Interviewer: The target's only tryptophan sits on a helix beside a lysine-rich surface. The protein is a DUF5615 domain-containing protein from the Microgenomates group, and we have an 83-residue minibinder for it.

The target sequence is: MSKKLKFIADESLEYSIVLWLRKLNYDVIAIAEDFPSLEDERVLEKATQETRIIITNDKDFGDLIFLKQLPHKGVVLLRFRTEVVKTKIKFLKSFLKNYSNKIINKFTVIDESKIRIRKSEDS

The starting binder is: QPPQFTPEEKVVGDAAHGRAMHQLMRENGGEVSWADFYARWRENLKQSPLFAGWSDAELDDFIDRMLESFAHEGDPILEALEQ

Predicted complex (target, then binder):
């Protein structure tokens, strides 16, 4: 039985991706719904407090994790050049379907070319 | 009628998918190109008796069909269009 992951989506993430994750029974908090304009550092604090993986298009979370070394419970950064949500969902689903348990406490970057997973130095 | 996506094909396809991702992540230190991933998925499918004897073209078609099923599952826009 696979364990259900919890996500927090910052305002950069397309809302249709939030809906898609919820349709797959993931527990997703969307910052745009409940906490509009919340700054990235506060989003990270909330994600950490609630044991949620951040999913985002905003590369600045990398600076918070690797330069400022702030704690986190996982980050998935989408760096697609395309704006087509169907394409993003295709790659994201292919990754999450059989590898989702490996993203906890990791910084994961997904784009059209590859996936990169990096463990933070604090783990 | 010709068989569609059988339950056995789905199970083996999903397992080969997961093995490919884990193998490449381990081999490459956490970085996987999508091209290498799909090639490894195909290679892993060939290791199953269910797909033994399938050509690379047939395996690639199977992989494409699995990916399309992933993309449409849970997509609110595509589900609305399918109503």
């Amino acid at each position: 039985m696979s364990k259900k992951l919890k996500f927090i989506a910052d305002e950069s993430l397309e809302y249709s991706i939030v809906l898609w994750l919820r349709k797959l029974n993931y527990d997703v908090i969307a910052i745009a719904e409940d906490f509009p304009s919340l700054e990235d550092e506060r989003v990270l604090e909330k994600a950490t407090q609630e044991t949620r993986i951040i999913i985002t298009n905003d590369k600045d979370f990398g600076d918070l994790i690797f330069l400022k070394q702030l704690p986190h419970k996982g980050v998935v950064l989408l760096r697609f050049r395309t704006e087509v949500v169907k394409t993003k969902i295709k790659f994201l689903k292919s990754f999450l379907k059989n590898y989702s348990n490996k993203i906890i406490n990791k910084f994961t970057v997904i784009d059209e070319s590859k996936i990169r997973i990096r463990k933070s130095e604090d783990s | 009628q010709p068989p569609q996506f059988t339950p056995e094909e789905k199970v083996v396809g999903d397992a080969a998918h997961g093995r490919a991702m884990h193998q490449l992540m381990r081999e490459n230190g956490g970085e996987v190109s999508w091209a290498d991933f799909y090639a490894r998925w195909r290679e892993n499918l060939k290791q199953s008796p269910l797909f033994a004897g399938w050509s690379d073209a047939e395996l690639d078609d199977f992989i494409d069909r699995m990916l399309e099923s992933f993309a449409h599952e849970g997509d609110p826009i595509l589900e609305a269009l399918e109503q």

Designer: All structures and binding effects here are computed predictions, not experimental measurements. Each round is compared with the parent, the best design so far.

Interviewer: First comes D14N. In the binder's first helix, Asp14 forms a salt bridge with target Lys97 and a backbone hydrogen bond to Asn98. Will the target be bound less tightly?

Designer: Yes, less tightly, by prediction. No reliable pose emerges, but asparagine keeps the shape and drops the charge, so the salt bridge probably matters.

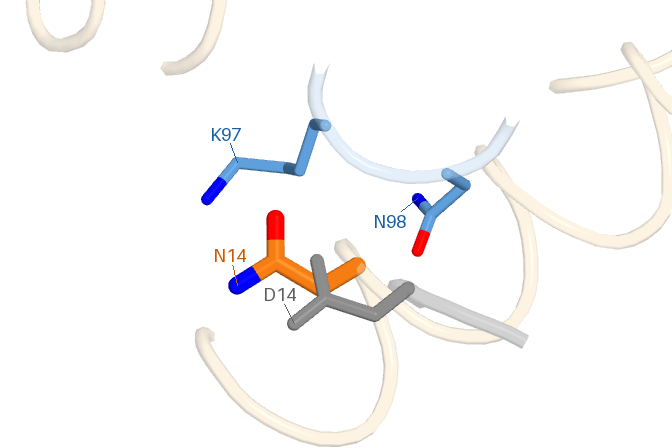
D14N near Lys97 and Asn98, with the old side chain gray, the new one orange and target residues blue. Here and below, any dashes link polar atoms that lie close in one sampled model; the discussion ignores those that don't recur across predictions.

Interviewer: D14Y+H72D replaces that aspartate again, plus the binder's His72, which grazes target Lys86 from the third helix. Is association less stable?

Designer: Yes, it is modelled as less stable, with an uncertain pose. Tyrosine also lacks the charge to pair with Lys97, though H72D may contribute.

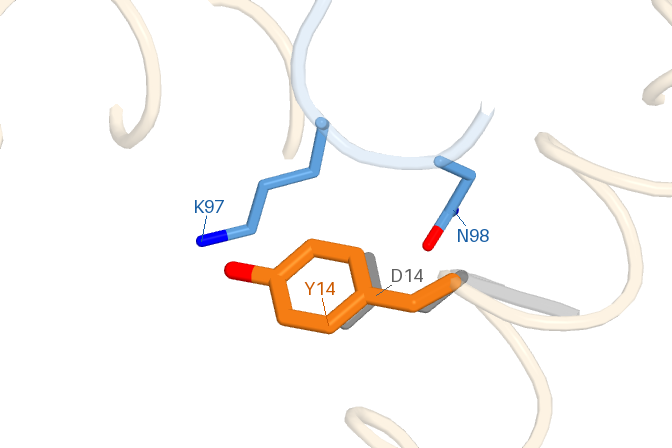
D14Y with target Lys97 and Asn98.

Interviewer: Next is H17Y+W34Y. Binder His17 hydrogen-bonds to target Ser94 and Asn98. Binder Trp34, in the second helix, lies against Phe91, Ser94 and residues 112 to 115, and hydrogen-bonds to Asp111's backbone. Is binding gained or reduced?

Designer: Predicted binding is reduced, and the placement is unreliable. Tyrosine may be too long for the histidine's spot and a poor substitute for tryptophan's broad ring; either could be responsible.

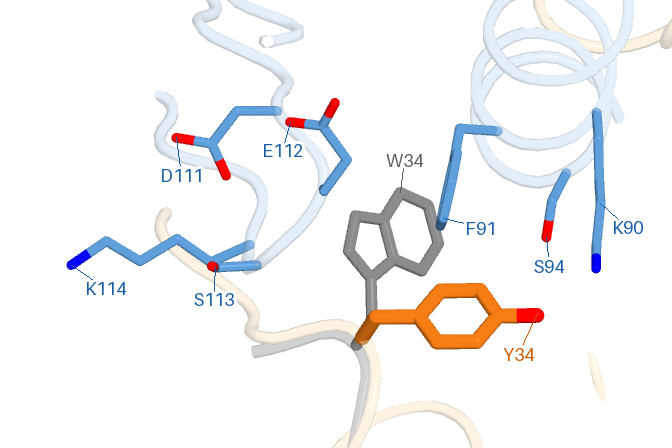
W34Y laid onto the parent's pose, near target Phe91, Ser94 and Asp111 to Lys114.

Interviewer: Binder Met21, in the first helix, nestles against target Phe95, Tyr99 and Ile115. Is M21L favourable or unfavourable?

Designer: Unfavourable in the model, with no trustworthy pose. Both residues are hydrophobic, so I suspect shape: branched leucine may not reach where flexible methionine does.

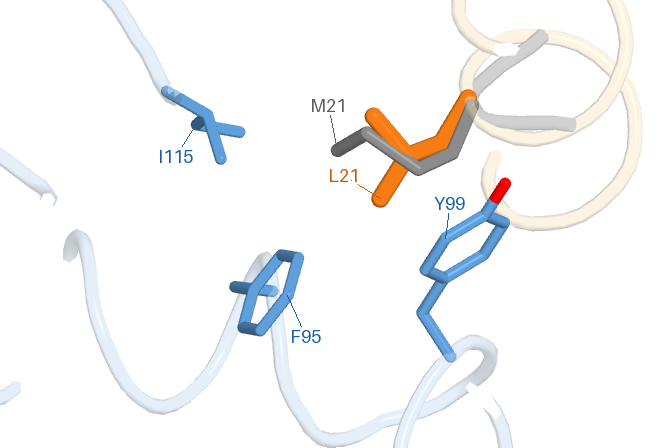
M21L with target Phe95, Tyr99 and Ile115.

Interviewer: E73Q+G74Q alters the binder's third helix, where Glu73 forms a salt bridge with target Lys93 and Gly74 brushes Lys23. Harmful or helpful?

Designer: Harmful, the prediction says, and the pose is doubtful. Losing a charge or crowding the glycine's space could each explain it.

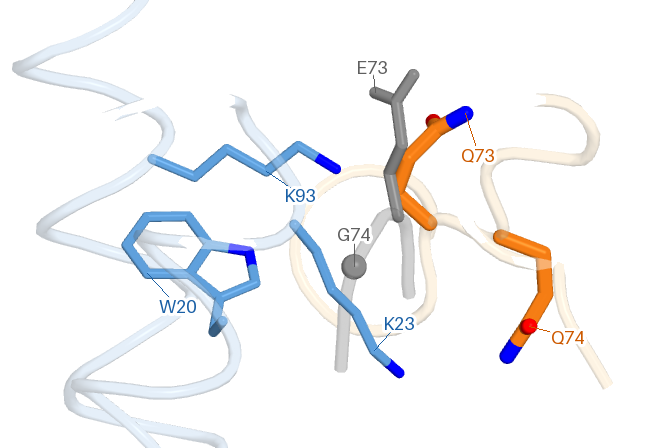
E73Q+G74Q with target Trp20, Lys23 and Lys93.

Interviewer: D14N+G18K changes Lys97's partner and binder Gly18, which just reaches target Asn98. Does the binder hold on any differently?

Designer: Yes, it is expected to lose hold, with no dependable pose. D14N already does that alone, so we learn only that the lysine fails to rescue it.

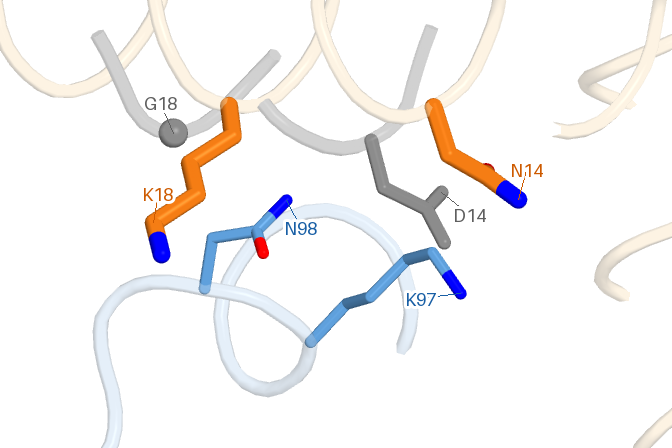
D14N+G18K with target Lys97 and Asn98.

Interviewer: M66Y+E79W replaces two third-helix binder residues, neither in steady contact. Will the target be bound less tightly?

Designer: No, more tightly, as predicted, and this becomes the parent. Tyr66 only skims target Lys97, and Trp79 makes no lasting contact. Elsewhere, binder Met25 gains packing with Phe95, and Glu68 and Phe70 engage Lys90, while His17 loses packing with Asn98. The binder may settle differently, but neither mutation can be singled out.

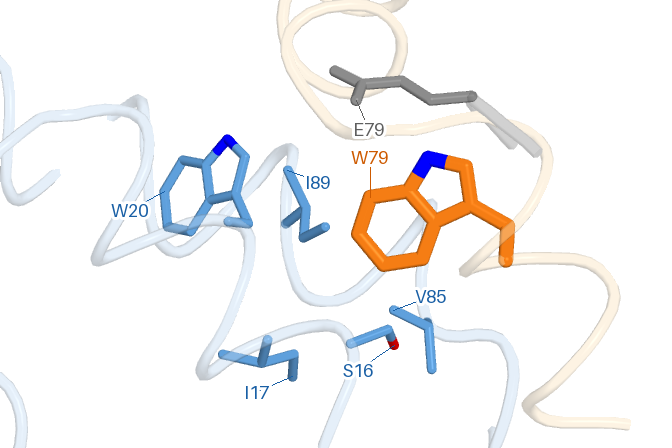
E79W near target Ser16, Trp20, Val85 and Ile89, with the old binder laid onto the new pose.

Interviewer: Now S33D+A71E. Ser33, on the binder's strand, lightly touches target Ser113 and Lys114, and binder Ala71 rests against Lys86. Is association less stable?

Designer: Yes, far less stable in the model, with no convincing pose. Nearby lysines evidently don't guarantee that acids fit. Glutamate might crowd the alanine's spot, or aspartate might disturb the strand.

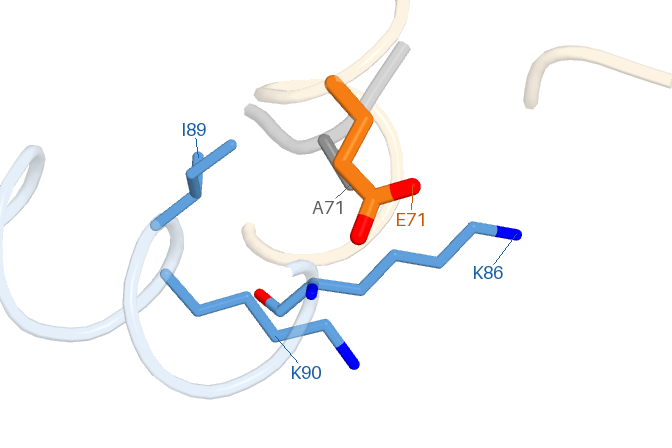
A71E laid onto the parent's pose, with target Lys86, Ile89 and Lys90.

Interviewer: In V32A+E68W, binder Val32 pairs backbone to backbone with target Ile115, and binder Glu68 forms a salt bridge with Lys90. Is binding gained or reduced?

Designer: Greatly reduced, by prediction, and the pose is unresolved. Alanine can still make backbone bonds but favours strands less than valine, while tryptophan trades a charge for bulk. Both are plausible costs.

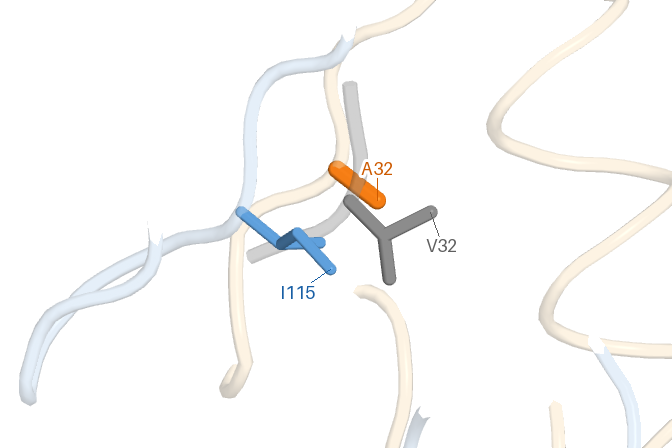
V32A with target Ile115.

Interviewer: V11E+R26E changes two residues in the binder's first helix, both without steady target contact. Favourable or unfavourable?

Designer: Favourable in the model, so both are carried forward. Neither glutamate makes steady contact, leaving the gain unexplained by contacts. A more negative binder may suit this lysine-rich surface.

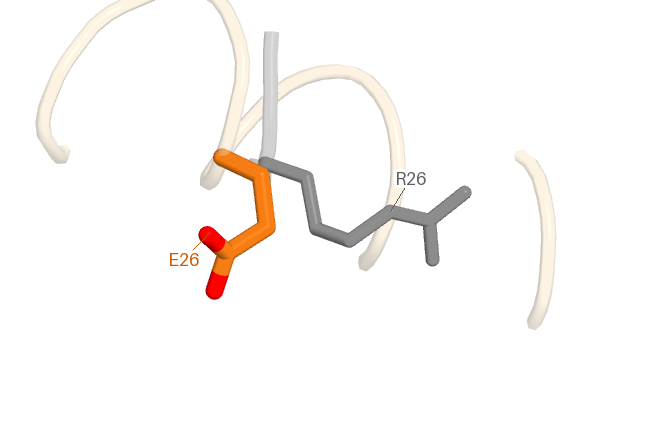
R26E, with no target residue close enough to draw.

Interviewer: Binder Asp75, in the third helix, lies against target Lys86. Is D75E harmful or helpful?

Designer: It is predicted to be harmful. Glu75 no longer touches the target consistently. The charge is unchanged, so the shorter side chain probably fits better.

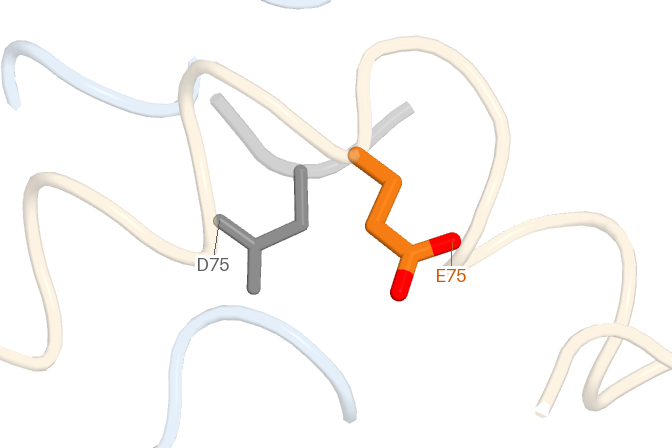
D75E, with the old binder laid onto the new pose and no target residue close enough to draw.

Interviewer: Next is H22S+W79E. Binder His22 grazes target Tyr99, and in this parent Trp79 leans on target Lys23. Does the binder hold on any differently?

Designer: Yes, its modelled hold weakens. Both replacements keep those contacts. Binder His17 and Glu73 gain hydrogen bonds, but Met25 loses its packing with target Phe95. That loss may matter, though the contacts give no clear explanation.

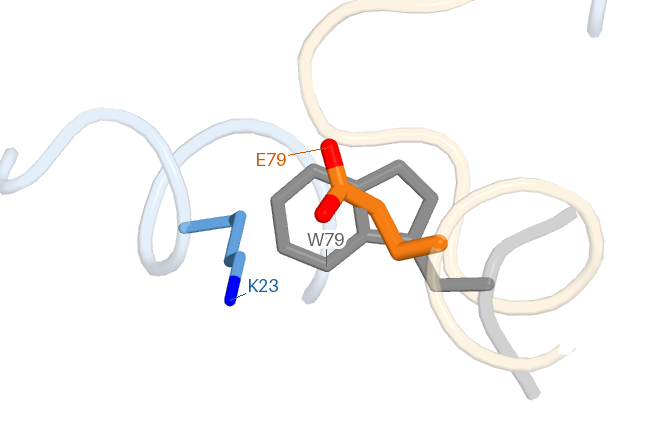
W79E with target Lys23, the old binder laid onto the new pose.

Interviewer: Then E68Y+P76W. Binder Glu68 now pairs with target Lys86, and binder Pro76 just meets Ser16. Will the target be bound less tightly?

Designer: Yes, much less tightly, the model suggests, without a credible pose. Both aromatic replacements of Glu68 accompany large losses, hinting that its charge helps, but neither comes alone.

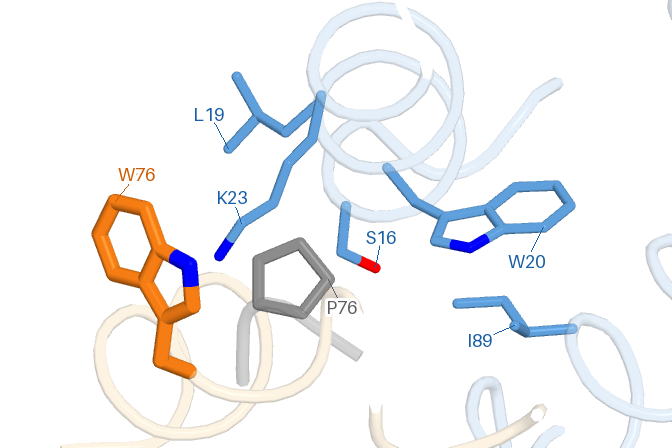
P76W laid onto the parent's pose, near target Ser16, Leu19, Trp20 and Lys23.

Interviewer: E26A+W79E replaces binder Glu26, which has no steady contact, and again Trp79, against target Lys23. Is association less stable?

Designer: Yes, computed stability falls, even though Glu79 forms a salt bridge with Lys23. Ala26 stays out of contact. Both variants restoring Glu79 lose, which suggests tryptophan is preferable, although each carries another mutation.

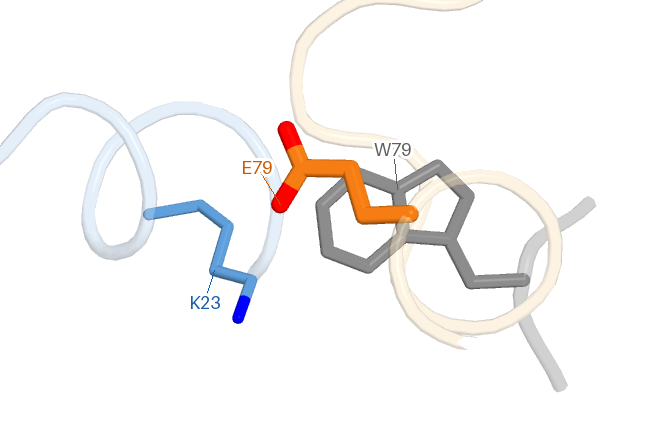
W79E beside target Lys23, with the old binder laid onto the new pose.

Interviewer: In L67R+G74D, binder Leu67 lies along target Lys90, and Gly74 here grazes Ile89. Is binding gained or reduced?

Designer: Sharply reduced, by prediction. The pose shifts, and neither new residue keeps steady contact. Binder Glu31 gains a salt bridge with Arg116, but Glu73 loses its bridge with Lys93. Arginine may be repelled by Lys90, or aspartate may sit poorly near hydrophobic Ile89.

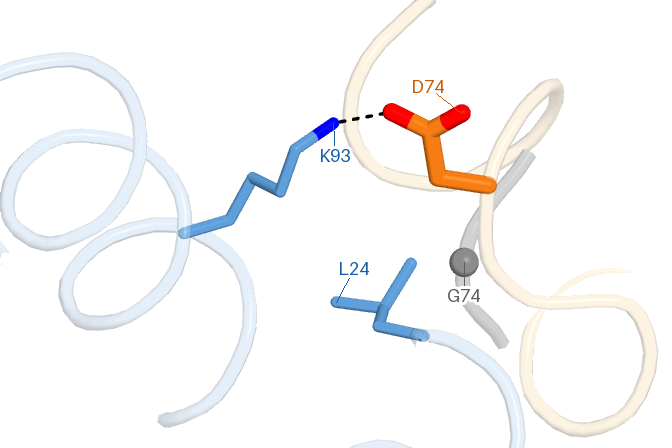
G74D with target Leu24 and Lys93, the old binder laid onto the new pose.

Interviewer: G74A changes that same glycine near Ile89, alone. Favourable or unfavourable?

Designer: Strongly favourable in the model, making it the new parent. Ala74 sits against target Lys86, while binder Ile77 gains packing with Leu19 and Trp20, and Leu81 with Ser16. Alanine probably steadies the helix and seats it against the target, without the bulk or polarity of glutamine or aspartate.

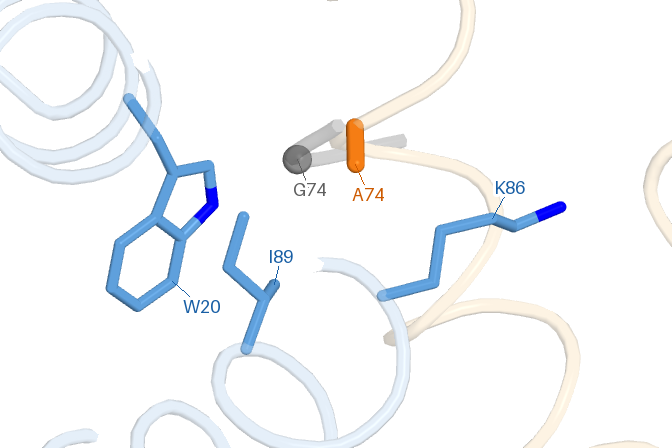
G74A with target Trp20, Lys86 and Ile89.

Interviewer: Now F70Y+I77S. Binder Phe70 covers target Lys93, Ser94 and Lys97, and Ile77 contacts Ser16, Leu19 and Trp20. Harmful or helpful?

Designer: Very harmful, as predicted. Tyr70 no longer reaches Lys97, and Ser77 loses steady contact. Binder Leu78 and Trp79 find new partners, but Leu67 and Glu73 lose contacts. Stripping hydrophobic packing from Leu19 and Trp20 is a likely cost, though the tyrosine may share the blame.

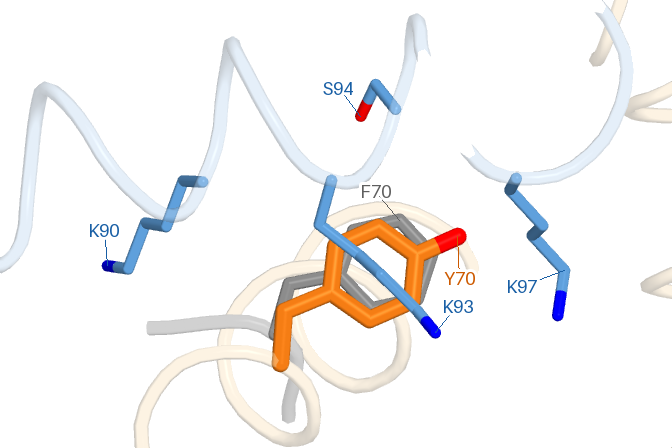
F70Y with target Lys90, Lys93, Ser94 and Lys97.

Interviewer: Which design comes out best?

Designer: The one carrying V11E+R26E+M66Y+G74A+E79W. It is predicted to bind far better than the start, with a confidently modelled interface.

Its sequence is: QPPQFTPEEKEVGDAAHGRAMHQLMEENGGEVSWADFYARWRENLKQSPLFAGWSDAELDDFIDRYLESFAHEADPILWALEQ

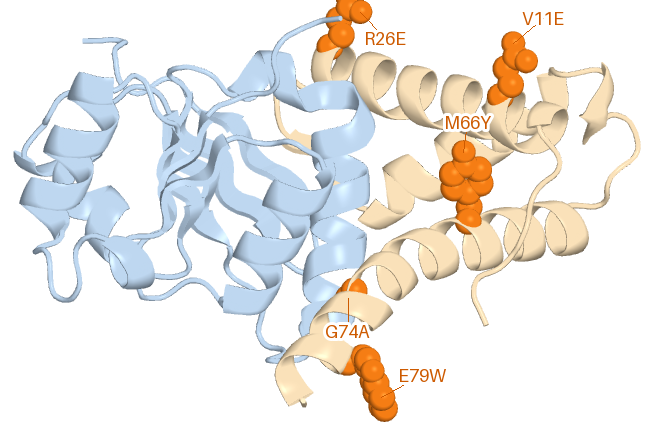
The final complex, target pale blue and binder pale orange, with side chains that differ from the start as orange spheres.

Interviewer: What does this target want from a binder?

Designer: The predictions favour hydrophobic anchors with precisely placed acids around them. Binder Met21 and Met25 cover the patch around target Tyr99 and Ile115, Trp34 lies by Phe91, and the backbones of Gly30 and Val32 pair with the target's strand. Binder Asp14, Glu73 and Asp75 meet Lys97, Lys93 and Lys86 respectively.

Along the binder's third helix, they favour nonpolar Leu67 and Phe70, small alanines at 71 and 74, and Ile77 and Leu81 against the target helix bearing Leu19 and Trp20.

The clearest things to avoid are neutralising Asp14, swapping Met21 for leucine and lengthening Asp75. Paired mutations also caution, less certainly, against aromatics at 68, large or charged residues at 71 and 74, and a small polar residue at 77.